# Side-chain chemistry at a nanobody interface with an OCP N-terminal domain

A protein surface that mixes hydrophobic side chains, charges and exposed backbone poses a chemical problem: a binder must cover the nonpolar parts while compensating any polar group it takes away from water. Here that surface belongs to an OCP N-terminal domain-containing protein from Nostocales, and the binder is a nanobody. All structures and outcomes below are model predictions, plausible but untested by experiment.

Target sequence: MTYTVDETTRPALERFQRFDVDTQLALLWYGYLDLKPQLNPAPPNSVDTPARAVFDHIQDLSQQEQLQAQRDLIKGGSGEINRGYNALSPNAKLEVWLLLAQGMENGTIIPMPSDYQLPNGTEEFTAQVKKLEFDQRLNFMLTAVQAMG

Starting nanobody: QVQLQESGGGLVQPGGSLRLSCAASGFTFSDYAMSWVRQAPGEGREWVSGIYAGGGGTDYADSVKGRFTIARDNVKNTLYLLMDSLKSDDTAVYYCAKLLFSSIILRGKGYDSWGQGTQVTVSS

In silico complex, binder last:
């Protein structure tokens, strides 16, 4: 599958990539919440795939190490988790982030702080993303996570 | 090139049974979640059932739960839908769909590819 950034998504993608790493993590969490009503995950021990393997590796870490692993995926790195992620297809890369967000919700991955607020300067970006249709939003997320690792 | 070919549809009386098959090629079948989706005349597409990669679990729409069974054969690269206790409301074209993910089903969305469909008609 070839992913093409169109006129509508290019400015949003470029802006997303200029946010600091922790802002990018927060925006991925909010992107998950948009998709959540449509998601139906497999039982934890029923699927053995490359995306699941990367997620399981992160899940086995302490919560602070989980956070750092997520930062390292966004910034890029040379560790074992980064190498596993970089070998994934675009769909599998997004699947890793969806699994991580589900883990944040159920407490197996370090959760979003309850009092977290997005920094000033994200409102134009979030308004831009909210204008996207579902398929465009999915394509934006696929393109963003493909650039990570 | 992903190819999905549905078969096994036909005309059946209410209360009857059918087994649908979907032959898959052009991708690593066992790595992806798969779904059955149906479209009744004049209606939008309705998600019917899904199965995670490797056969690690199944999910069903409330309208078919207890009557339909989804299964996959990862050696033969074939997806199945066993339909029992068929009702007139089950009349539709049934599509086999390849999903984007392996361990997550996006109901009604997130289909990568689907076939041409097979007609199921339930009539007295």
């Amino acid at each position: 599958m070839t992913y093409t950034v169109d006129e509508t998504t290019r400015p949003a993608l470029e802006r997303f990539q200029r946010f600091d790493v922790d802002t990018q993590l927060a925006l991925l969490w909010y992107g998950y919440l948009d998709l959540k009503p449509q998601l139906n995950p497999a039982p934890p021990n029923s699927v053995d795939t490359p995306a699941r393997a990367v997620f399981d590796h992160i899940q086995d870490l302490s919560q602070q190490e989980q956070l750092q692993a997520q930062r390292d995926l966004i910034k890029g790195g040379s560790g074992e988790i980064n190498r596993g992620y970089n070998a994934l297809s675009p769909n599998a890369k997004l699947e890793v982030w969806l699994l991580l967000a589900q883990g944040m919700e159920n407490g197996t991955i370090i959760p979003m702080p309850s009092d977290y607020q997005l920094p000033n300067g994200t409102e134009e970006f979030t308004a831009q993303v909210k204008k996207l249709e579902f398929d465009q939003r999915l394509n934006f997320m696929l393109t963003a996570v493909q650039a990570m690792g | 090139q992903v190819q999905l070919q549905e078969s096994g549809g036909g005309l059946v009386q209410p209360g009857g049974s059918l087994r649908l098959s979907c032959a898959a090629s052009g991708f690593t079948f066992s790595d992806y979640a798969m779904s059955w989706v149906r479209q009744a005349p004049g209606e939008g597409r309705e998600w019917v059932s899904g199965i995670y990669a490797g056969g690690g679990g199944t999910d069903y729409a409330d309208s078919v739960k207890g009557r339909f069974t989804i299964a996959r054969d990862n050696v033969k690269n074939t997806l199945y839908l066993l339909m029992d206790s068929l009702k007139s409301d089950d009349t539709a074209v049934y599509y086999c769909a390849k999903l984007l993910f392996s361990s997550i089903i996006l109901r009604g969305k997130g289909y990568d590819s689907w076939g041409q469909g097979t007609q199921v008609t339930v009539s007295s």

Numbering is sequential along each chain and follows no antibody scheme. Residues belong to the nanobody unless marked as the target's. Each round is compared with the baseline, the best design up to that point.

## The CDR2 and CDR3 loops

Round 1 makes G56Y+I105Y, placing tyrosines in CDR2 and CDR3. The starting design has no reliable binding pose, so the old contacts are unknown. The pair is predicted to destabilize the complex and is dropped. The variant cannot be placed reliably either, leaving no contacts to explain the result.

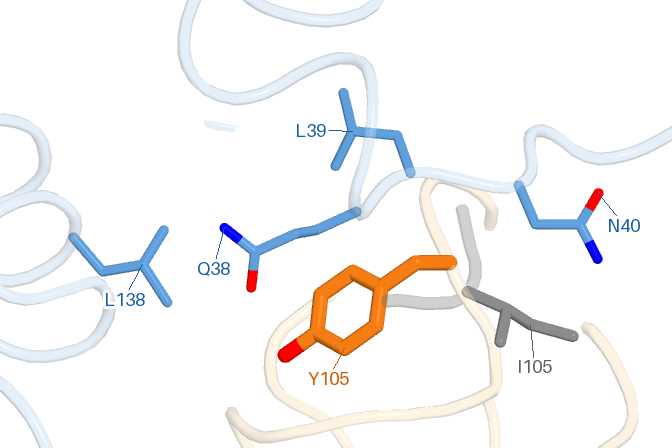
I105Y near target Q38, L39, N40 and L138, with the old side chain gray, the new one orange and target residues blue. Only one of the repeated predictions is pictured each time, with dashes for its possible hydrogen bonds; the text goes by what most predictions agree on, which may be fewer bonds.

Round 2 tries A53F in CDR2, again with no known contacts for the old residue. The larger side chain is predicted to destabilize the complex, and alanine stays. With the pose still uncertain, the cause is unresolved.

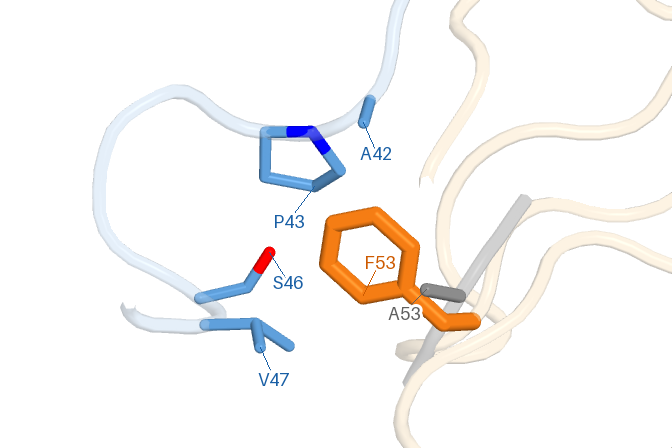
A53F near target A42, P43, S46 and V47, with the old binder laid onto the new pose.

Round 3 makes S103E, replacing a CDR3 serine whose partners are likewise unknown. This substitution is predicted to stabilize the complex and enters the baseline. A defined pose emerges, in which E103 forms a salt bridge with target R52 and rests against target V47 and L99, while its backbone hydrogen-bonds to target A42 and E95. Glutamate probably suits the site because its methylenes cover nonpolar surface while its carboxylate reaches the arginine, apparently outweighing repulsion from nearby target E95.

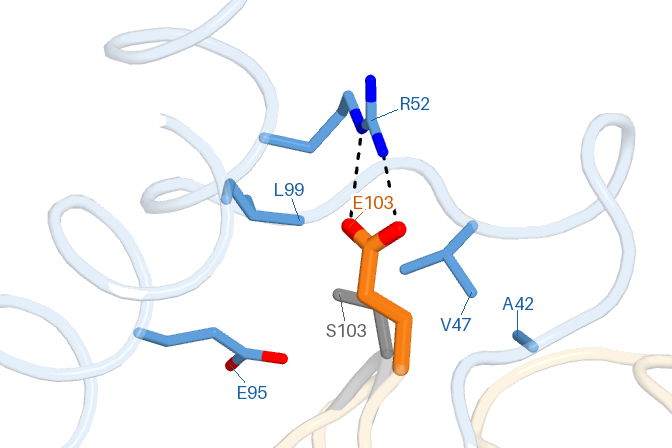
S103E with target A42, V47, R52, E95 and L99.

## The flanks of CDR3

Round 4 combines R107S+Y111F. R107 only grazes target Q38 and N40, and Y111 has no persistent target contact. Together the substitutions are predicted to stabilize the complex greatly, and both are carried forward. S107 lies against target Q38, hydrogen-bonds to that residue's backbone through both its own backbone and its hydroxyl, and also bonds to target N40. The I105 backbone gains a hydrogen bond to target N40 as D59 loses one. A small polar residue may let CDR3 settle along the target strand. F111 makes no lasting contact, but it could shape the loop, so neither substitution can take sole credit.

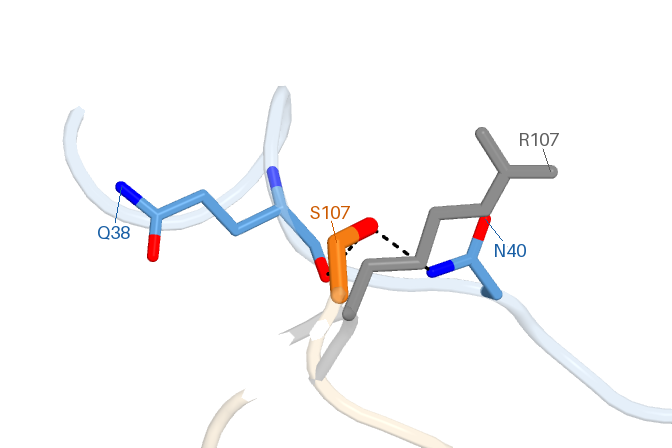
R107S with target Q38 and N40.

Round 5 tests L100I. L100 touches target N91 and L138, and its backbone hydrogen-bonds to target N91. The isomer is predicted to destabilize the complex strongly and is not kept. I100 still touches target N91 but loses the backbone bond and the contact with target L138, while D112 gains a bond to target N91. Branching closer to the backbone probably shortens the side chain's reach and shifts the main chain.

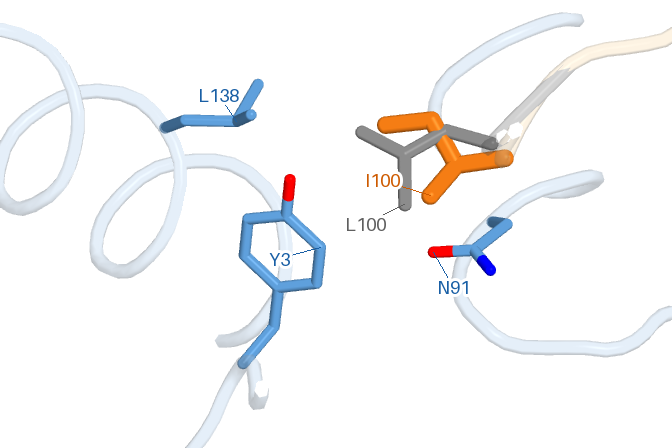
L100I with target Y3, N91 and L138.

In round 6, G108A adds a methyl group to a residue with no sustained target contact. A large destabilization is predicted, so glycine remains. A108 brushes target Q38, and I104 gains contact with target L99, neither of which explains the loss. The loop may need a backbone conformation that glycine adopts more easily.

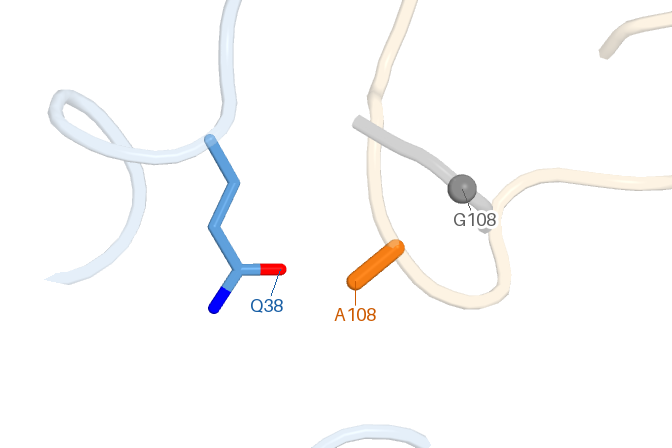
G108A beside target Q38.

## CDR2 at the target strand

Round 7 makes Y52W. Y52 lies along target N40, P41, A42 and P43 and hydrogen-bonds to the backbone of the first two. Tryptophan is predicted to destabilize the complex, leaving the baseline unchanged. W52 retains much of the packing but loses the bond to target P41 and the contact with target P43, and L100 no longer packs against target N91. The indole appears to replace the aromatic surface without reproducing the hydroxyl's bonding geometry.

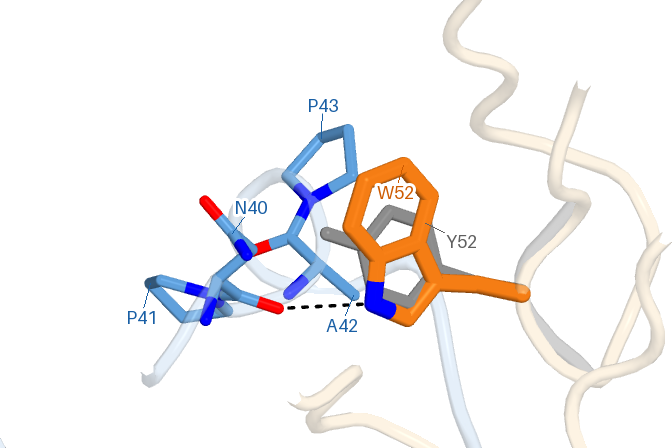
Y52W with target N40, P41, A42 and P43.

## CDR1 and CDR3 at the target helices

Round 8 pairs Y32E+D112N. Y32, in CDR1, makes marginal contact with target S89 and N91, while D112 in CDR3 rests on target M1. The pair is predicted to destabilize the complex sharply and is discarded. No dependable pose remains, so the effects of losing the aromatic ring and relocating a negative charge cannot be separated.

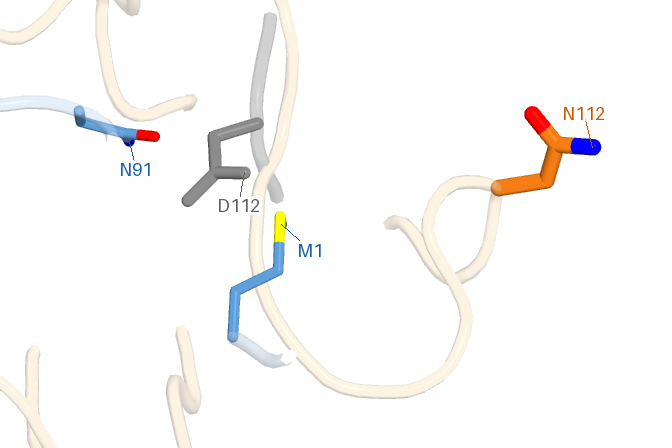
D112N near target M1 and N91, with the variant laid onto the baseline pose.

Round 9 introduces L100R+F101T. L100 contacts target N91 and L138, and F101 covers target N91, L94, E95 and L98. The prediction is a much less stable complex, and neither substitution is retained. The variant has no well-defined pose. Exchanging two hydrophobic residues for a charged one and a small polar one probably removes much of the packing against the helices.

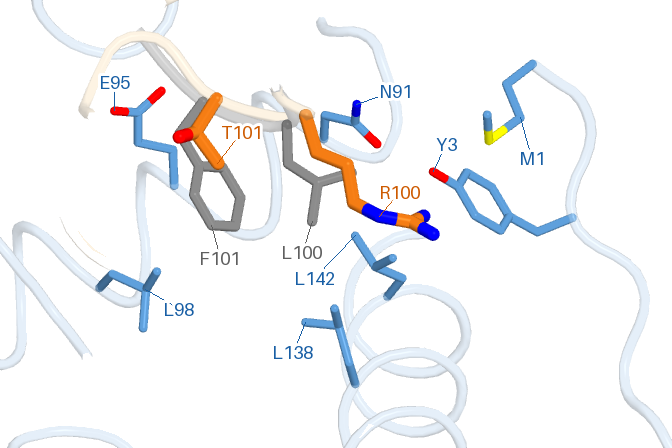
L100R+F101T near target N91, E95, L98 and L138, overlaid on the baseline pose.

Round 10 makes E103G+S107R. E103 pairs with target R52 and touches target V47 and L99, while S107 bonds to target Q38 and N40. The combination is predicted to destabilize the complex greatly and is set aside. Backbone bonds to target A42, E95 and Q38 survive, but the salt bridge, the glutamate's packing and the serine's side-chain bonds disappear. R107 leans on target N40, which gains bonds from Y52 and D59, and S102 loses its side-chain bonds to target T49 and E95. Backbone pairing seems unable to make up for the lost side-chain interactions, though each substitution's share is unknown.

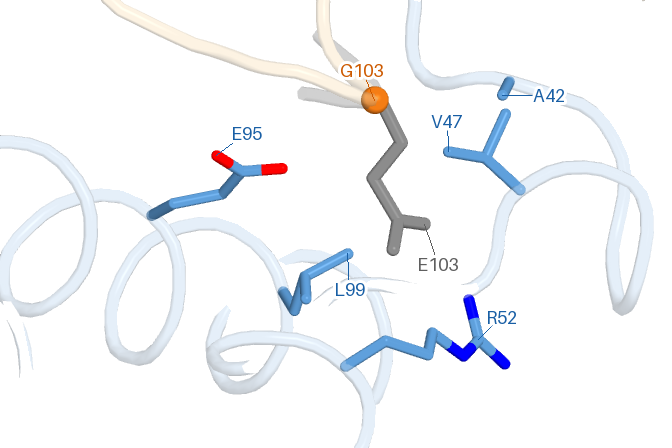
E103G with target A42, V47, R52, E95 and L99.

## CDR2 and the interface rim

Round 11 tests Y52Q, replacing the ring that spans target N40 to P43. Glutamine is predicted to destabilize the complex severely, and tyrosine stays. Q52 only skims target P43, N45 and V47. Despite new contacts by I104 and G108, S102 loses its side-chain bonds and E103 its backbone bond to target A42. Given the smaller penalty for tryptophan, an aromatic ring here probably helps hold the neighboring CDR3 in position.

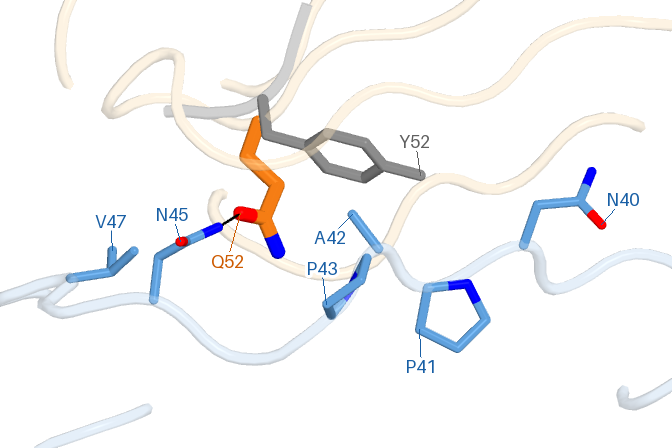
Y52Q with target N40, P41, A42, P43, N45 and V47.

Round 12 combines A53Q+K109Y. A53 lightly touches target V47 and T49, and K109 in CDR3 lies against target F134. A large loss of stability is predicted, and the pair is dropped. The binder can no longer be positioned with confidence. Crowding at position 53 or poorer packing at 109 could be responsible.

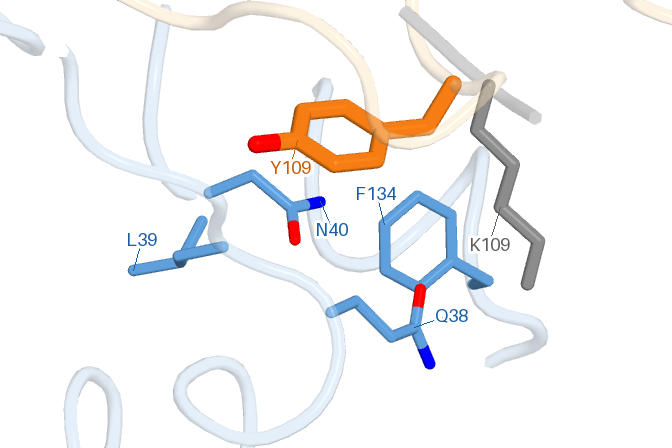
K109Y near target Q38, L39, N40 and F134, overlaid on the baseline pose.

Round 13 replaces two CDR3 lysines through K98T+K109Q. K98 just reaches target N91, while K109 contacts target F134. These changes are predicted to destabilize the complex strongly and are not adopted. The pose is again uncertain. Both variants lacking K109 fare poorly, which suggests that its long aliphatic stem is useful, but neither isolates that position.

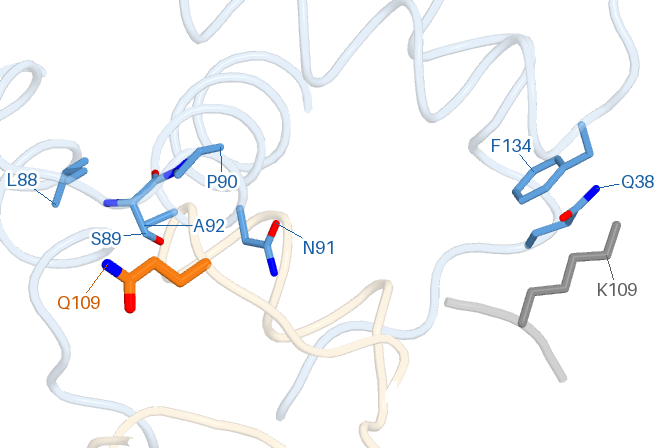
K109Q with target Q38, N91 and F134, overlaid on the baseline pose.

## The center of CDR3

Round 14 makes E103G alone, removing the side chain that meets target R52, V47 and L99. It is predicted to destabilize the complex greatly, so glutamate is kept. No reliable pose is found, as with the original serine, which supports an anchoring role for glutamate. The contacts do not explain why a pose persists when S107R accompanies this substitution.

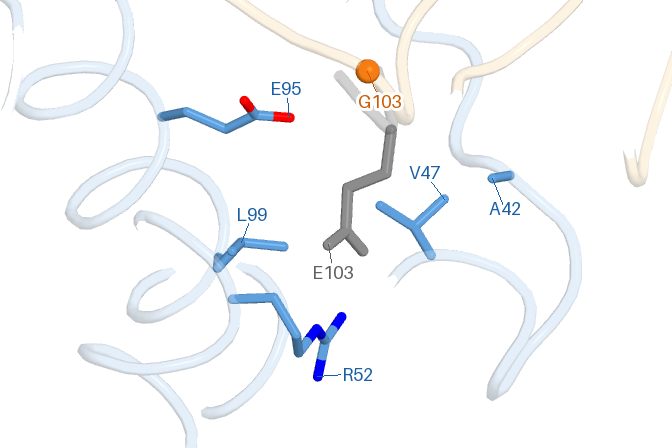
E103G near target A42, V47, R52, E95 and L99, overlaid on the baseline pose.

Round 15 tries L100F+I105T. L100 sits against target N91 and L138, whereas I105 bonds to target N40 through its backbone. The complex is predicted to be far less stable, and the baseline stands. The variant's placement is too uncertain to assign contacts. Phenylalanine may fit leucine's space poorly, or threonine may disturb the strand pairing.

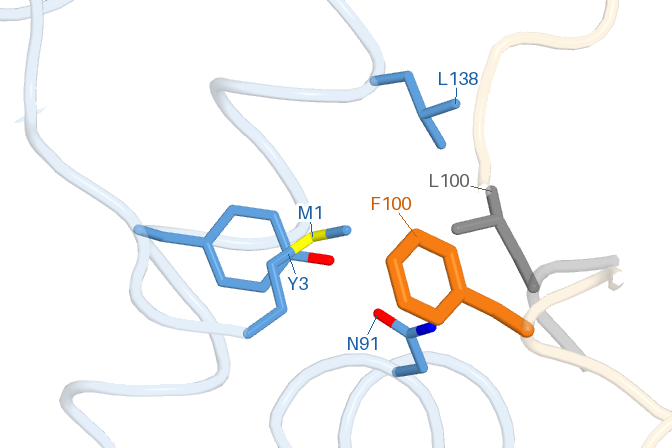
L100F near target M1, Y3, N91 and L138, overlaid on the baseline pose.

Round 16 makes S102M. S102 nestles against target T49, and its hydroxyl bonds to target T49 and E95. Methionine is predicted to destabilize the complex markedly and is discarded. The pose becomes undefined, plausibly because a longer, nonpolar side chain crowds this polar spot and cannot replace the hydroxyl's bonds.

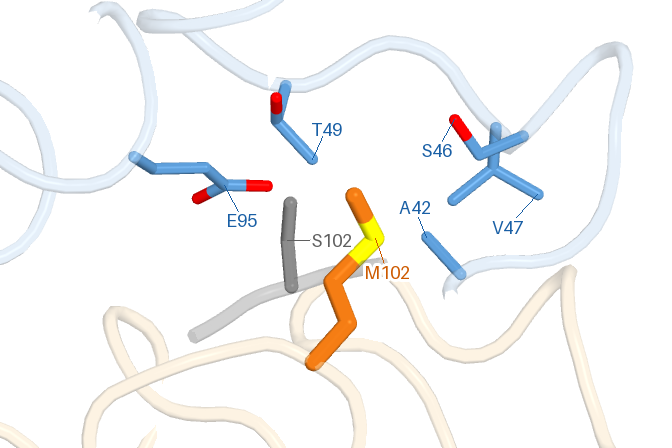
S102M with target A42, S46, V47, T49 and E95.

Round 17 introduces I105P where the binder's backbone hydrogen-bonds to target N40. A large destabilization is predicted, and isoleucine stays. The variant has no trustworthy pose. Proline lacks an amide hydrogen and restricts the main chain, so it probably disrupts pairing with the target strand.

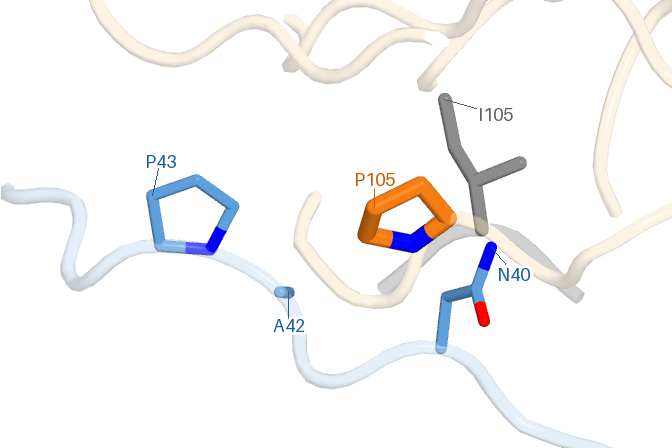
I105P with target N40, A42 and P43.

## The whole interface

The best design is the round 4 baseline, S103E+R107S+Y111F. It is predicted to form a far more stable complex than the starting nanobody, with moderate confidence in the modelled interface.

Final nanobody: QVQLQESGGGLVQPGGSLRLSCAASGFTFSDYAMSWVRQAPGEGREWVSGIYAGGGGTDYADSVKGRFTIARDNVKNTLYLLMDSLKSDDTAVYYCAKLLFSEIILSGKGFDSWGQGTQVTVSS

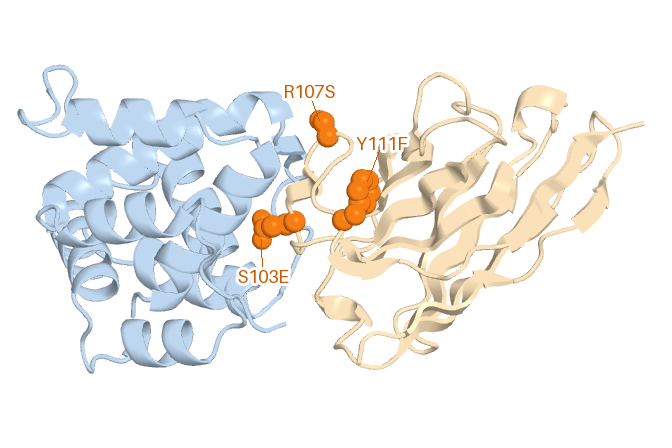
The final complex, with the target pale blue, the binder pale orange and the side chains from S103E+R107S+Y111F as orange spheres.

The predictions favor a CDR3 that joins hydrophobic packing on the target's helices to hydrogen bonding along its strand. In the model, L100, F101, I104 and L106 cover a surface that includes target L39, L94, L98, F134 and L138. Position 102 favors a small hydroxyl for target T49 and E95, and position 103 a glutamate that reaches target R52. The backbones at 105 and 107 pair with target N40 and Q38, with serine at 107 adding side-chain bonds. Glycine is preferred at 108, and tyrosine at 52 supplies both a ring and a hydroxyl.

The predictions disfavor beta-branching at 100, bulk at 102, loss of the side chain at 103, proline at 105, even a methyl group at 108, and loss of the ring at 52. They also argue for keeping Y32, K98, K109 and D112, although that evidence comes only from paired substitutions.